# Tuning a minibinder against a putative restriction endonuclease domain-containing protein

The target is a putative restriction endonuclease domain-containing protein from Cyanobacteriota.

Target sequence: MTALTLNINSIIKLTKEQFYQLCEENPDLKLERNAQGELIIMPPTGGETGRSNSSINAQIWFWNEQRQLGEVFDSSTGFTLPSGSDRSPDVSWVEKSRWDALTKEQKERFIPLCPDFVIEILSPNDSLKKTQQKMQEYIENGCSLGWLLNRKKQEVEIYRPGKDVEVLNSPQNLYGEDILPGLIVNLQKIWA

Starting binder sequence: SEEEMLARFYDRFYQEFLKEEIKDMSREEKREVLDKMRDVLDRNGPDEQLLKELLRRIYREVLG

Every structure and binding outcome described here is a computational prediction rather than a measurement.

## A loop and a helix on the target

Can Lys36Ile in the binder be regarded as beneficial for engaging the target? No, it is predicted to be detrimental. Lys36, on the binder's second helix, rests against Ser10 in a target loop. The isoleucine mutant cannot be placed reliably on the target, so no contacts explain the decline. The starting design remains the baseline, the design to beat.

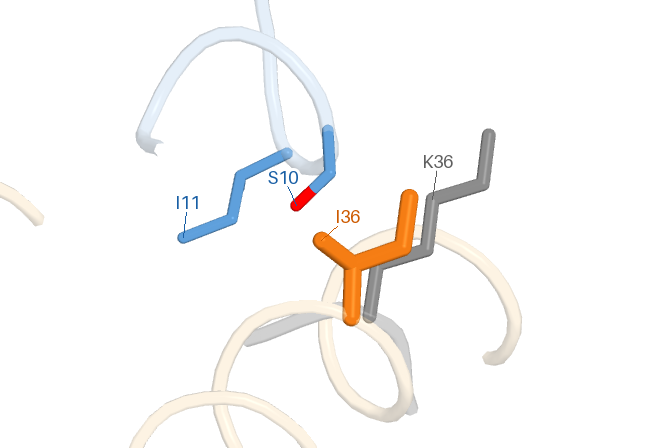
Lys36Ile is overlaid on the starting pose near target Ser10 and Ile11, with the old side chain gray, the new one orange and target residues blue. These views use one predicted model apiece and draw its polar contacts as dashes; the text counts only contacts that most of the models share.

Does Phe17Ile, on the binder's first helix, damage the interface? No, predicted binding benefits greatly. Phe17 lies against Gln18, Gln21 and Leu22 of the target's helix. Isoleucine keeps Gln18 and Leu22 and trades Gln21 for Leu14, while binder Phe13 gains contact with target Ile8. A compact, branched side chain may let the helices settle together better than a bulky ring does. This mutant becomes the baseline.

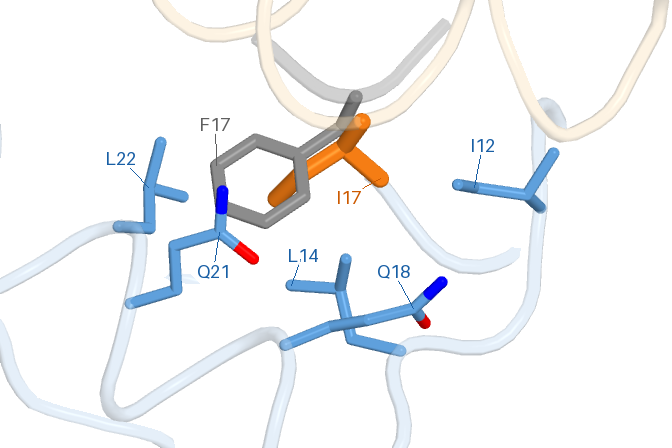
Phe17Ile is shown with target Ile12, Leu14, Gln18, Gln21 and Leu22.

Up, down or flat: where does binding go after Glu16Ala? Up, according to the prediction. Binder Glu16 hydrogen-bonds to target Gln21 but holds its negative charge close to target Glu25. Alanine gives up the side-chain hydrogen bond, keeps a backbone one to Gln21 and still touches Glu25. Relief from repulsion probably outweighs the lost bond, and Ala16 joins the baseline.

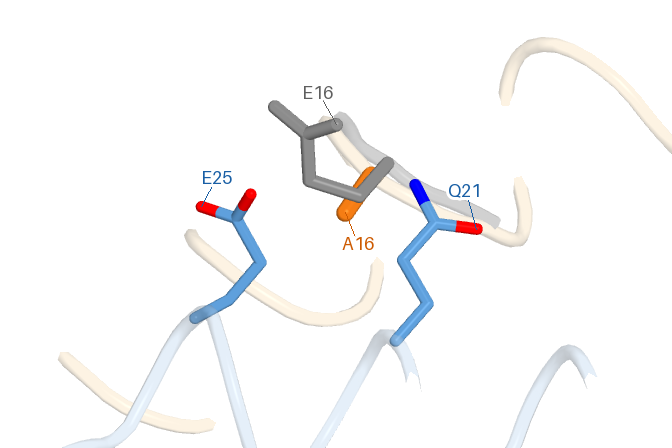
Glu16Ala is shown beside target Gln21 and Glu25.

## The target's N-terminal strand and a polar patch

If you try Gly45Phe in a loop of the binder, what outcome do you anticipate? Essentially no change in predicted binding. Glycine has no lasting contact with the target, whereas phenylalanine reaches Leu6 on its N-terminal strand. Meanwhile, binder Glu2, Phe13 and Lys36 lose touch with target Met1, Leu22 and Ile11, respectively, which may cancel the gain. The baseline stays as it is.

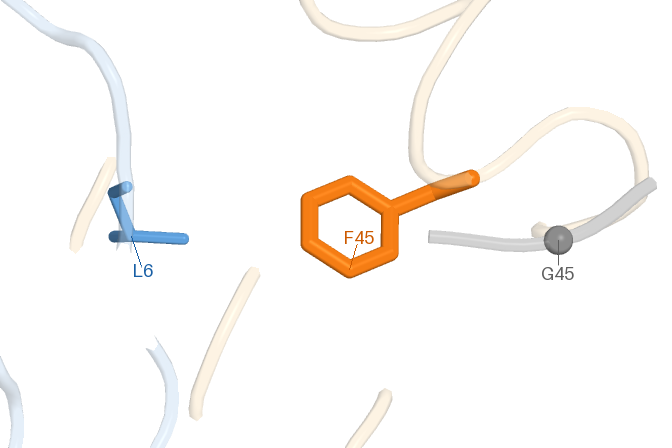
Gly45Phe is shown next to target Leu6.

Is binding lower or higher after Arg12Gln? It is predicted to be lower. From the binder's first helix, Arg12 forms a hydrogen bond with target Asn26 and a salt bridge with Asp28. Glutamine, shorter and uncharged, only grazes target Glu25 and Asn26, and binder Glu2 and Met5 lose some packing too. This polar patch seems to need arginine's reach and positive charge, so Arg12 stays.

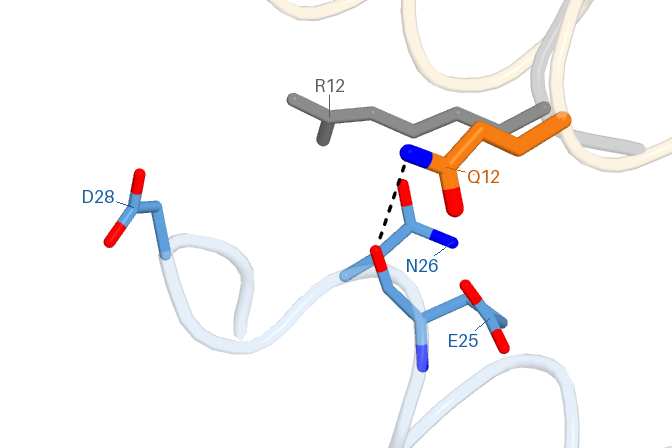
Arg12Gln is shown with target Glu25, Asn26 and Asp28.

Can Glu2Lys, at the start of the binder's first helix, be counted as beneficial? No, it is computed to be inconsequential. Glutamate touches target Met1 and Leu4, while lysine touches only Leu4. Neither forms a salt bridge, which may be why reversing the charge matters so little. The baseline keeps Glu2.

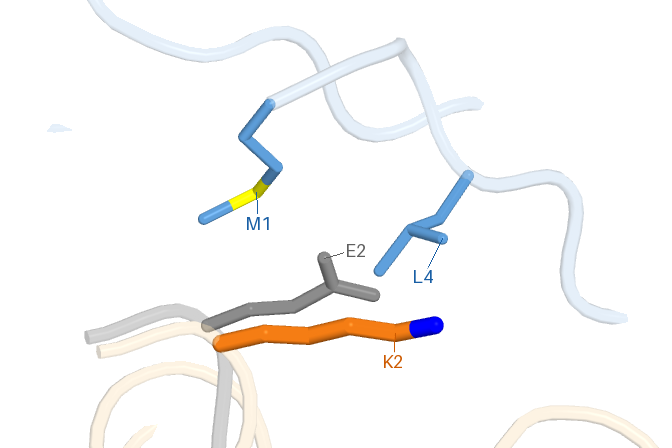
Glu2Lys is shown near target Met1 and Leu4.

Do Tyr10Phe and Gly45Phe together damage the interface? No, the pair is expected to benefit binding. On the binder's first helix, Phe10 meets target Leu6 as tyrosine does, and Phe45 covers target Leu4 and Leu6 where glycine offers no steady contact. Binder Arg12 gains packing against target Glu25, although binder Glu2, Met5 and Leu6 lose some of theirs.

Since Gly45Phe alone makes little difference, removing the tyrosine hydroxyl appears to matter, perhaps because a nonpolar ring better suits this leucine-lined strand. Tyr10Phe is not tested alone, however, so the gain may need both mutations. Both enter the baseline.

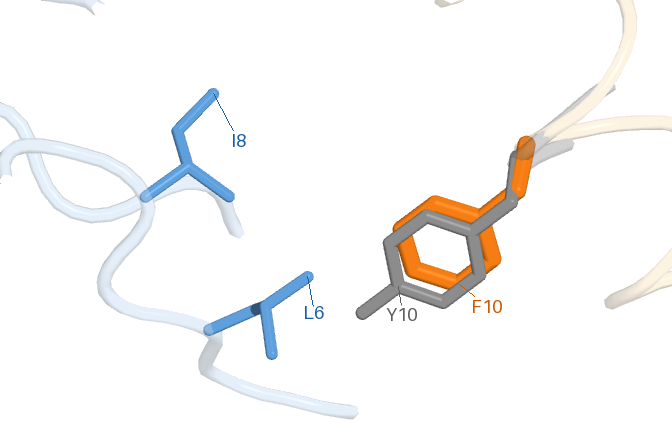
Tyr10Phe is shown with target Leu6 and Ile8.

## The hydrophobic face and its rim

Does binding go up, go down or stay flat after Glu21Ala? It stays flat in the prediction. Glu21, late in the binder's first helix, leans on target Ile12 and hydrogen-bonds to Gln18, whereas alanine merely brushes Ile12. A hydrogen bond often adds little when water can replace it, as may happen here. The mutation is not carried forward.

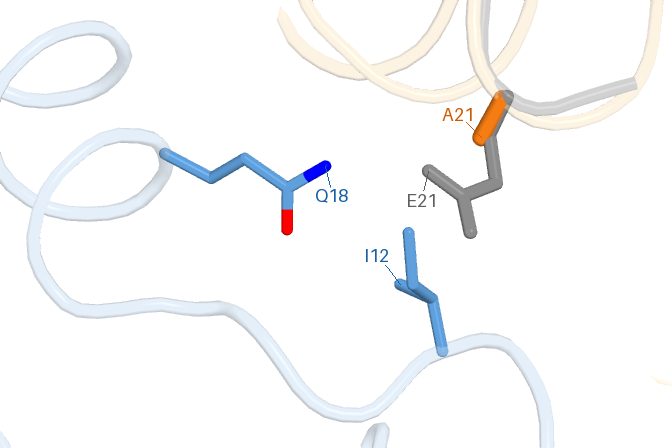
Glu21Ala is shown beside target Ile12 and Gln18.

What would you anticipate from putting both Phe9Tyr and Arg12Thr into the binder? A large decline in predicted binding. Binder Phe9 nestles among target Leu22, Asn26, Leu29, Leu31, Leu39 and Ile41, and tyrosine retains only Leu29, Leu39 and Ile41. Thr12 still touches target Glu25 but lacks arginine's hydrogen bonds and its salt bridge to Asp28. Nearby, binder Phe13 and Ala16 lose contacts while Ile17 gains some.

A hydroxyl is plausibly costly in so hydrophobic a pocket, and Arg12Gln already suggests that losing the arginine hurts. The share due to each mutation cannot be separated, and neither is kept.

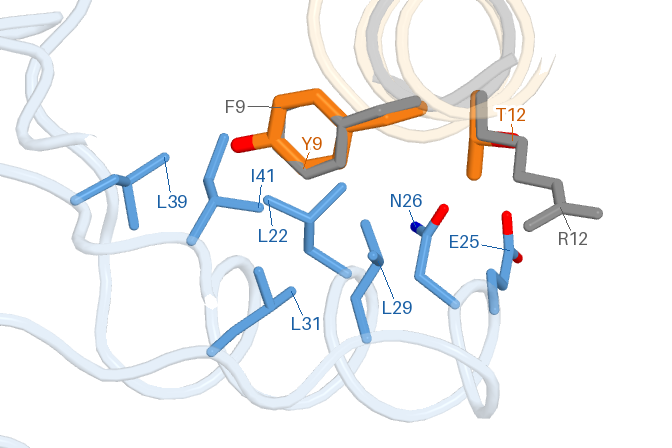
Phe9Tyr and Arg12Thr are shown with target Leu22, Glu25, Asn26, Leu29, Leu31, Leu39 and Ile41.

Is binding lower or higher after Val40His, on the binder's second helix? Neither; it is modelled as essentially the same. Histidine preserves valine's contacts with target Leu6 and Ile11, touches Asn7, and adds hydrogen bonds to the Asn7 backbone and to Ser10. Binder Lys36 loses Ser10, and binder Leu18 replaces Glu21 against target Ile12. The new bonds may only repay the cost of stripping water from histidine. Val40 stays.

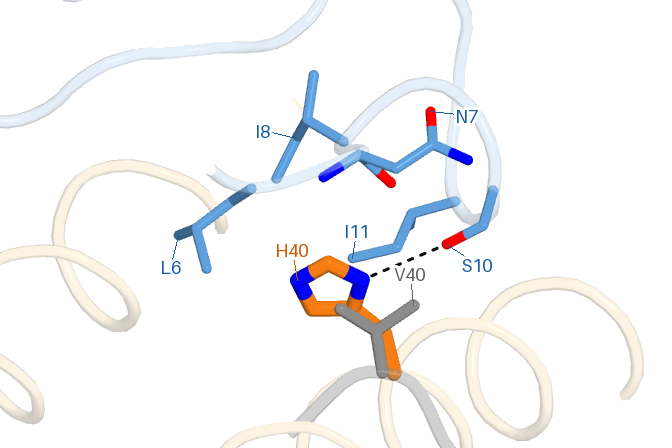
Val40His is shown with target Leu6, Asn7, Ile8, Ser10 and Ile11.

## Along the binder's first helix

Can Glu2Leu combined with Ile17Phe be regarded as beneficial? No, the combination is predicted to be strongly detrimental. Leucine touches target Met1 just as glutamate does. In this baseline, Ile17 contacts target Gln18 and Gln21, and phenylalanine adds Leu14 and Leu22. Other contacts appear, including a salt bridge from binder Arg8 to target Asp28, but binder Phe13 loses target Leu22, and Ala16 loses target Gln21 and Glu25.

The large effect of Phe17Ile alone makes the restored ring the likelier cause. It may touch more of the target while keeping its neighbours from seating well. The baseline is unchanged.

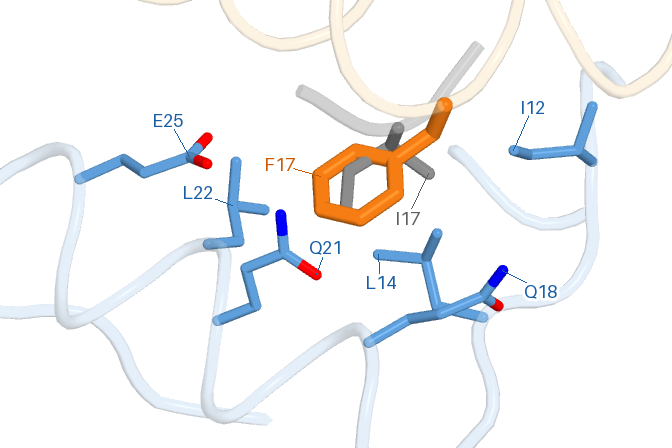
Ile17Phe is shown with target Ile12, Leu14, Gln18, Gln21, Leu22 and Glu25.

Can you tell whether Ala16Thr damages the interface? No damage is predicted; binding likely holds. Threonine keeps alanine's contact with target Glu25, though the backbone hydrogen bond to Gln21 disappears. Like alanine, it brings no negative charge to Glu25, which may be what counts. The binder retains Ala16.

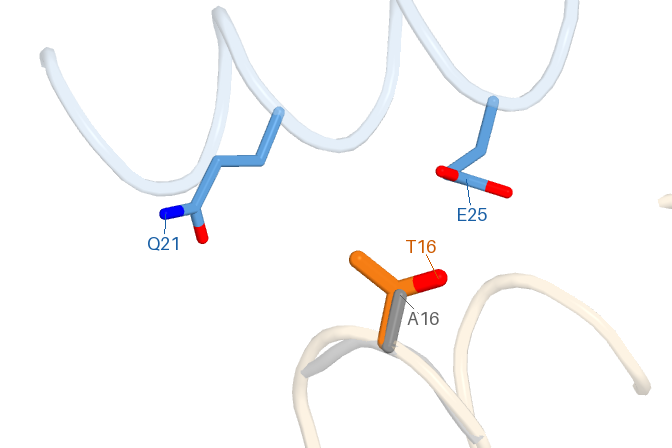
Ala16Thr is shown beside target Gln21 and Glu25.

Up, down or flat: how does binding fare after Glu2Phe? The computed result is flat. The ring rests on target Met1, as glutamate does, and finds no further partner. With lysine also tolerated, this end of the binder seems largely indifferent to side-chain chemistry. Glu2 remains in the baseline.

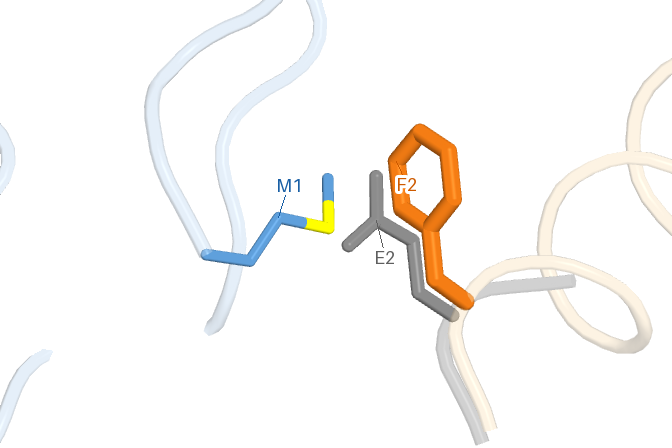
Glu2Phe is shown next to target Met1.

If you try Ala16Val in the binder, what do you expect? Essentially no change in modelled binding. Valine stays against target Glu25 without the backbone hydrogen bond to Gln21, while binder Arg12 and Ile17 lose their packing against Glu25 and Gln21, respectively. The extra bulk seems to offer nothing beyond what uncharged alanine provides, and it is not adopted.

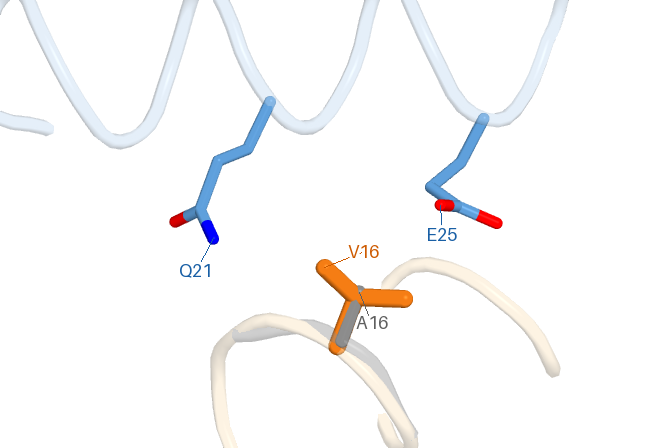
Ala16Val is shown with target Gln21 and Glu25.

Is binding lower or higher after Glu21Ile in the binder? Neither; the prediction is about the same. Isoleucine maintains the contact with target Ile12 but cannot make glutamate's hydrogen bond to Gln18. As with the alanine mutant, that bond looks dispensable, and a larger hydrophobic group brings no evident reward. The baseline keeps Glu21.

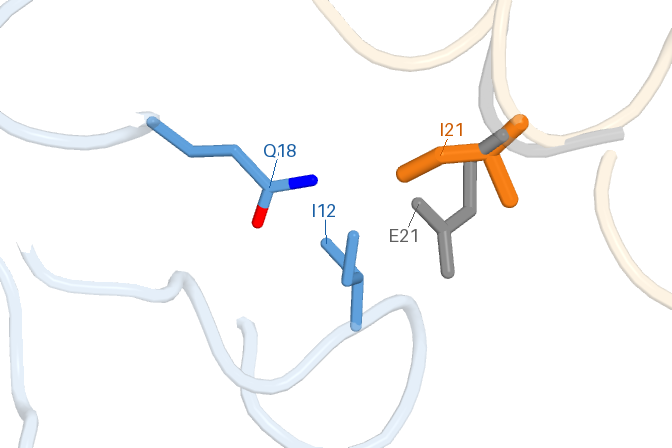
Glu21Ile is shown near target Ile12 and Gln18.

## The whole interface

The best design carries Tyr10Phe, Glu16Ala, Phe17Ile and Gly45Phe. It is predicted to bind far better than the starting design, and its interface is modelled with confidence.

Final binder sequence: SEEEMLARFFDRFYQAILKEEIKDMSREEKREVLDKMRDVLDRNFPDEQLLKELLRRIYREVLG

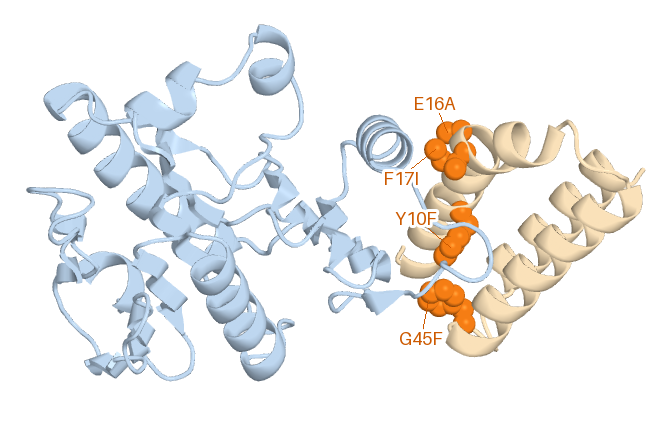
The final complex is shown with the target pale blue, the binder pale orange and the side chains that differ from the start as orange spheres.

The predictions favor a binder whose first helix carries most of the interface, with Phe9 in the target's hydrophobic pocket and a long, positive Arg12 reaching target Asn26 and Asp28. Facing the target's helix, they favor compact isoleucine at position 17 and a small, uncharged residue at 16, where alanine, threonine and valine do about equally well. Along the target's N-terminal strand, they favor phenylalanines at binder positions 10 and 45 together. Binder Phe13 also sits among hydrophobic target residues, though no mutant tests it.

Binder positions 2 and 21 tolerate varied chemistry, and position 40 accepts valine or histidine. What the predictions disfavor in the binder is phenylalanine at 17, a negative charge at 16, a shorter neutral residue at 12, isoleucine in place of Lys36, and possibly a hydroxyl on the ring at 9.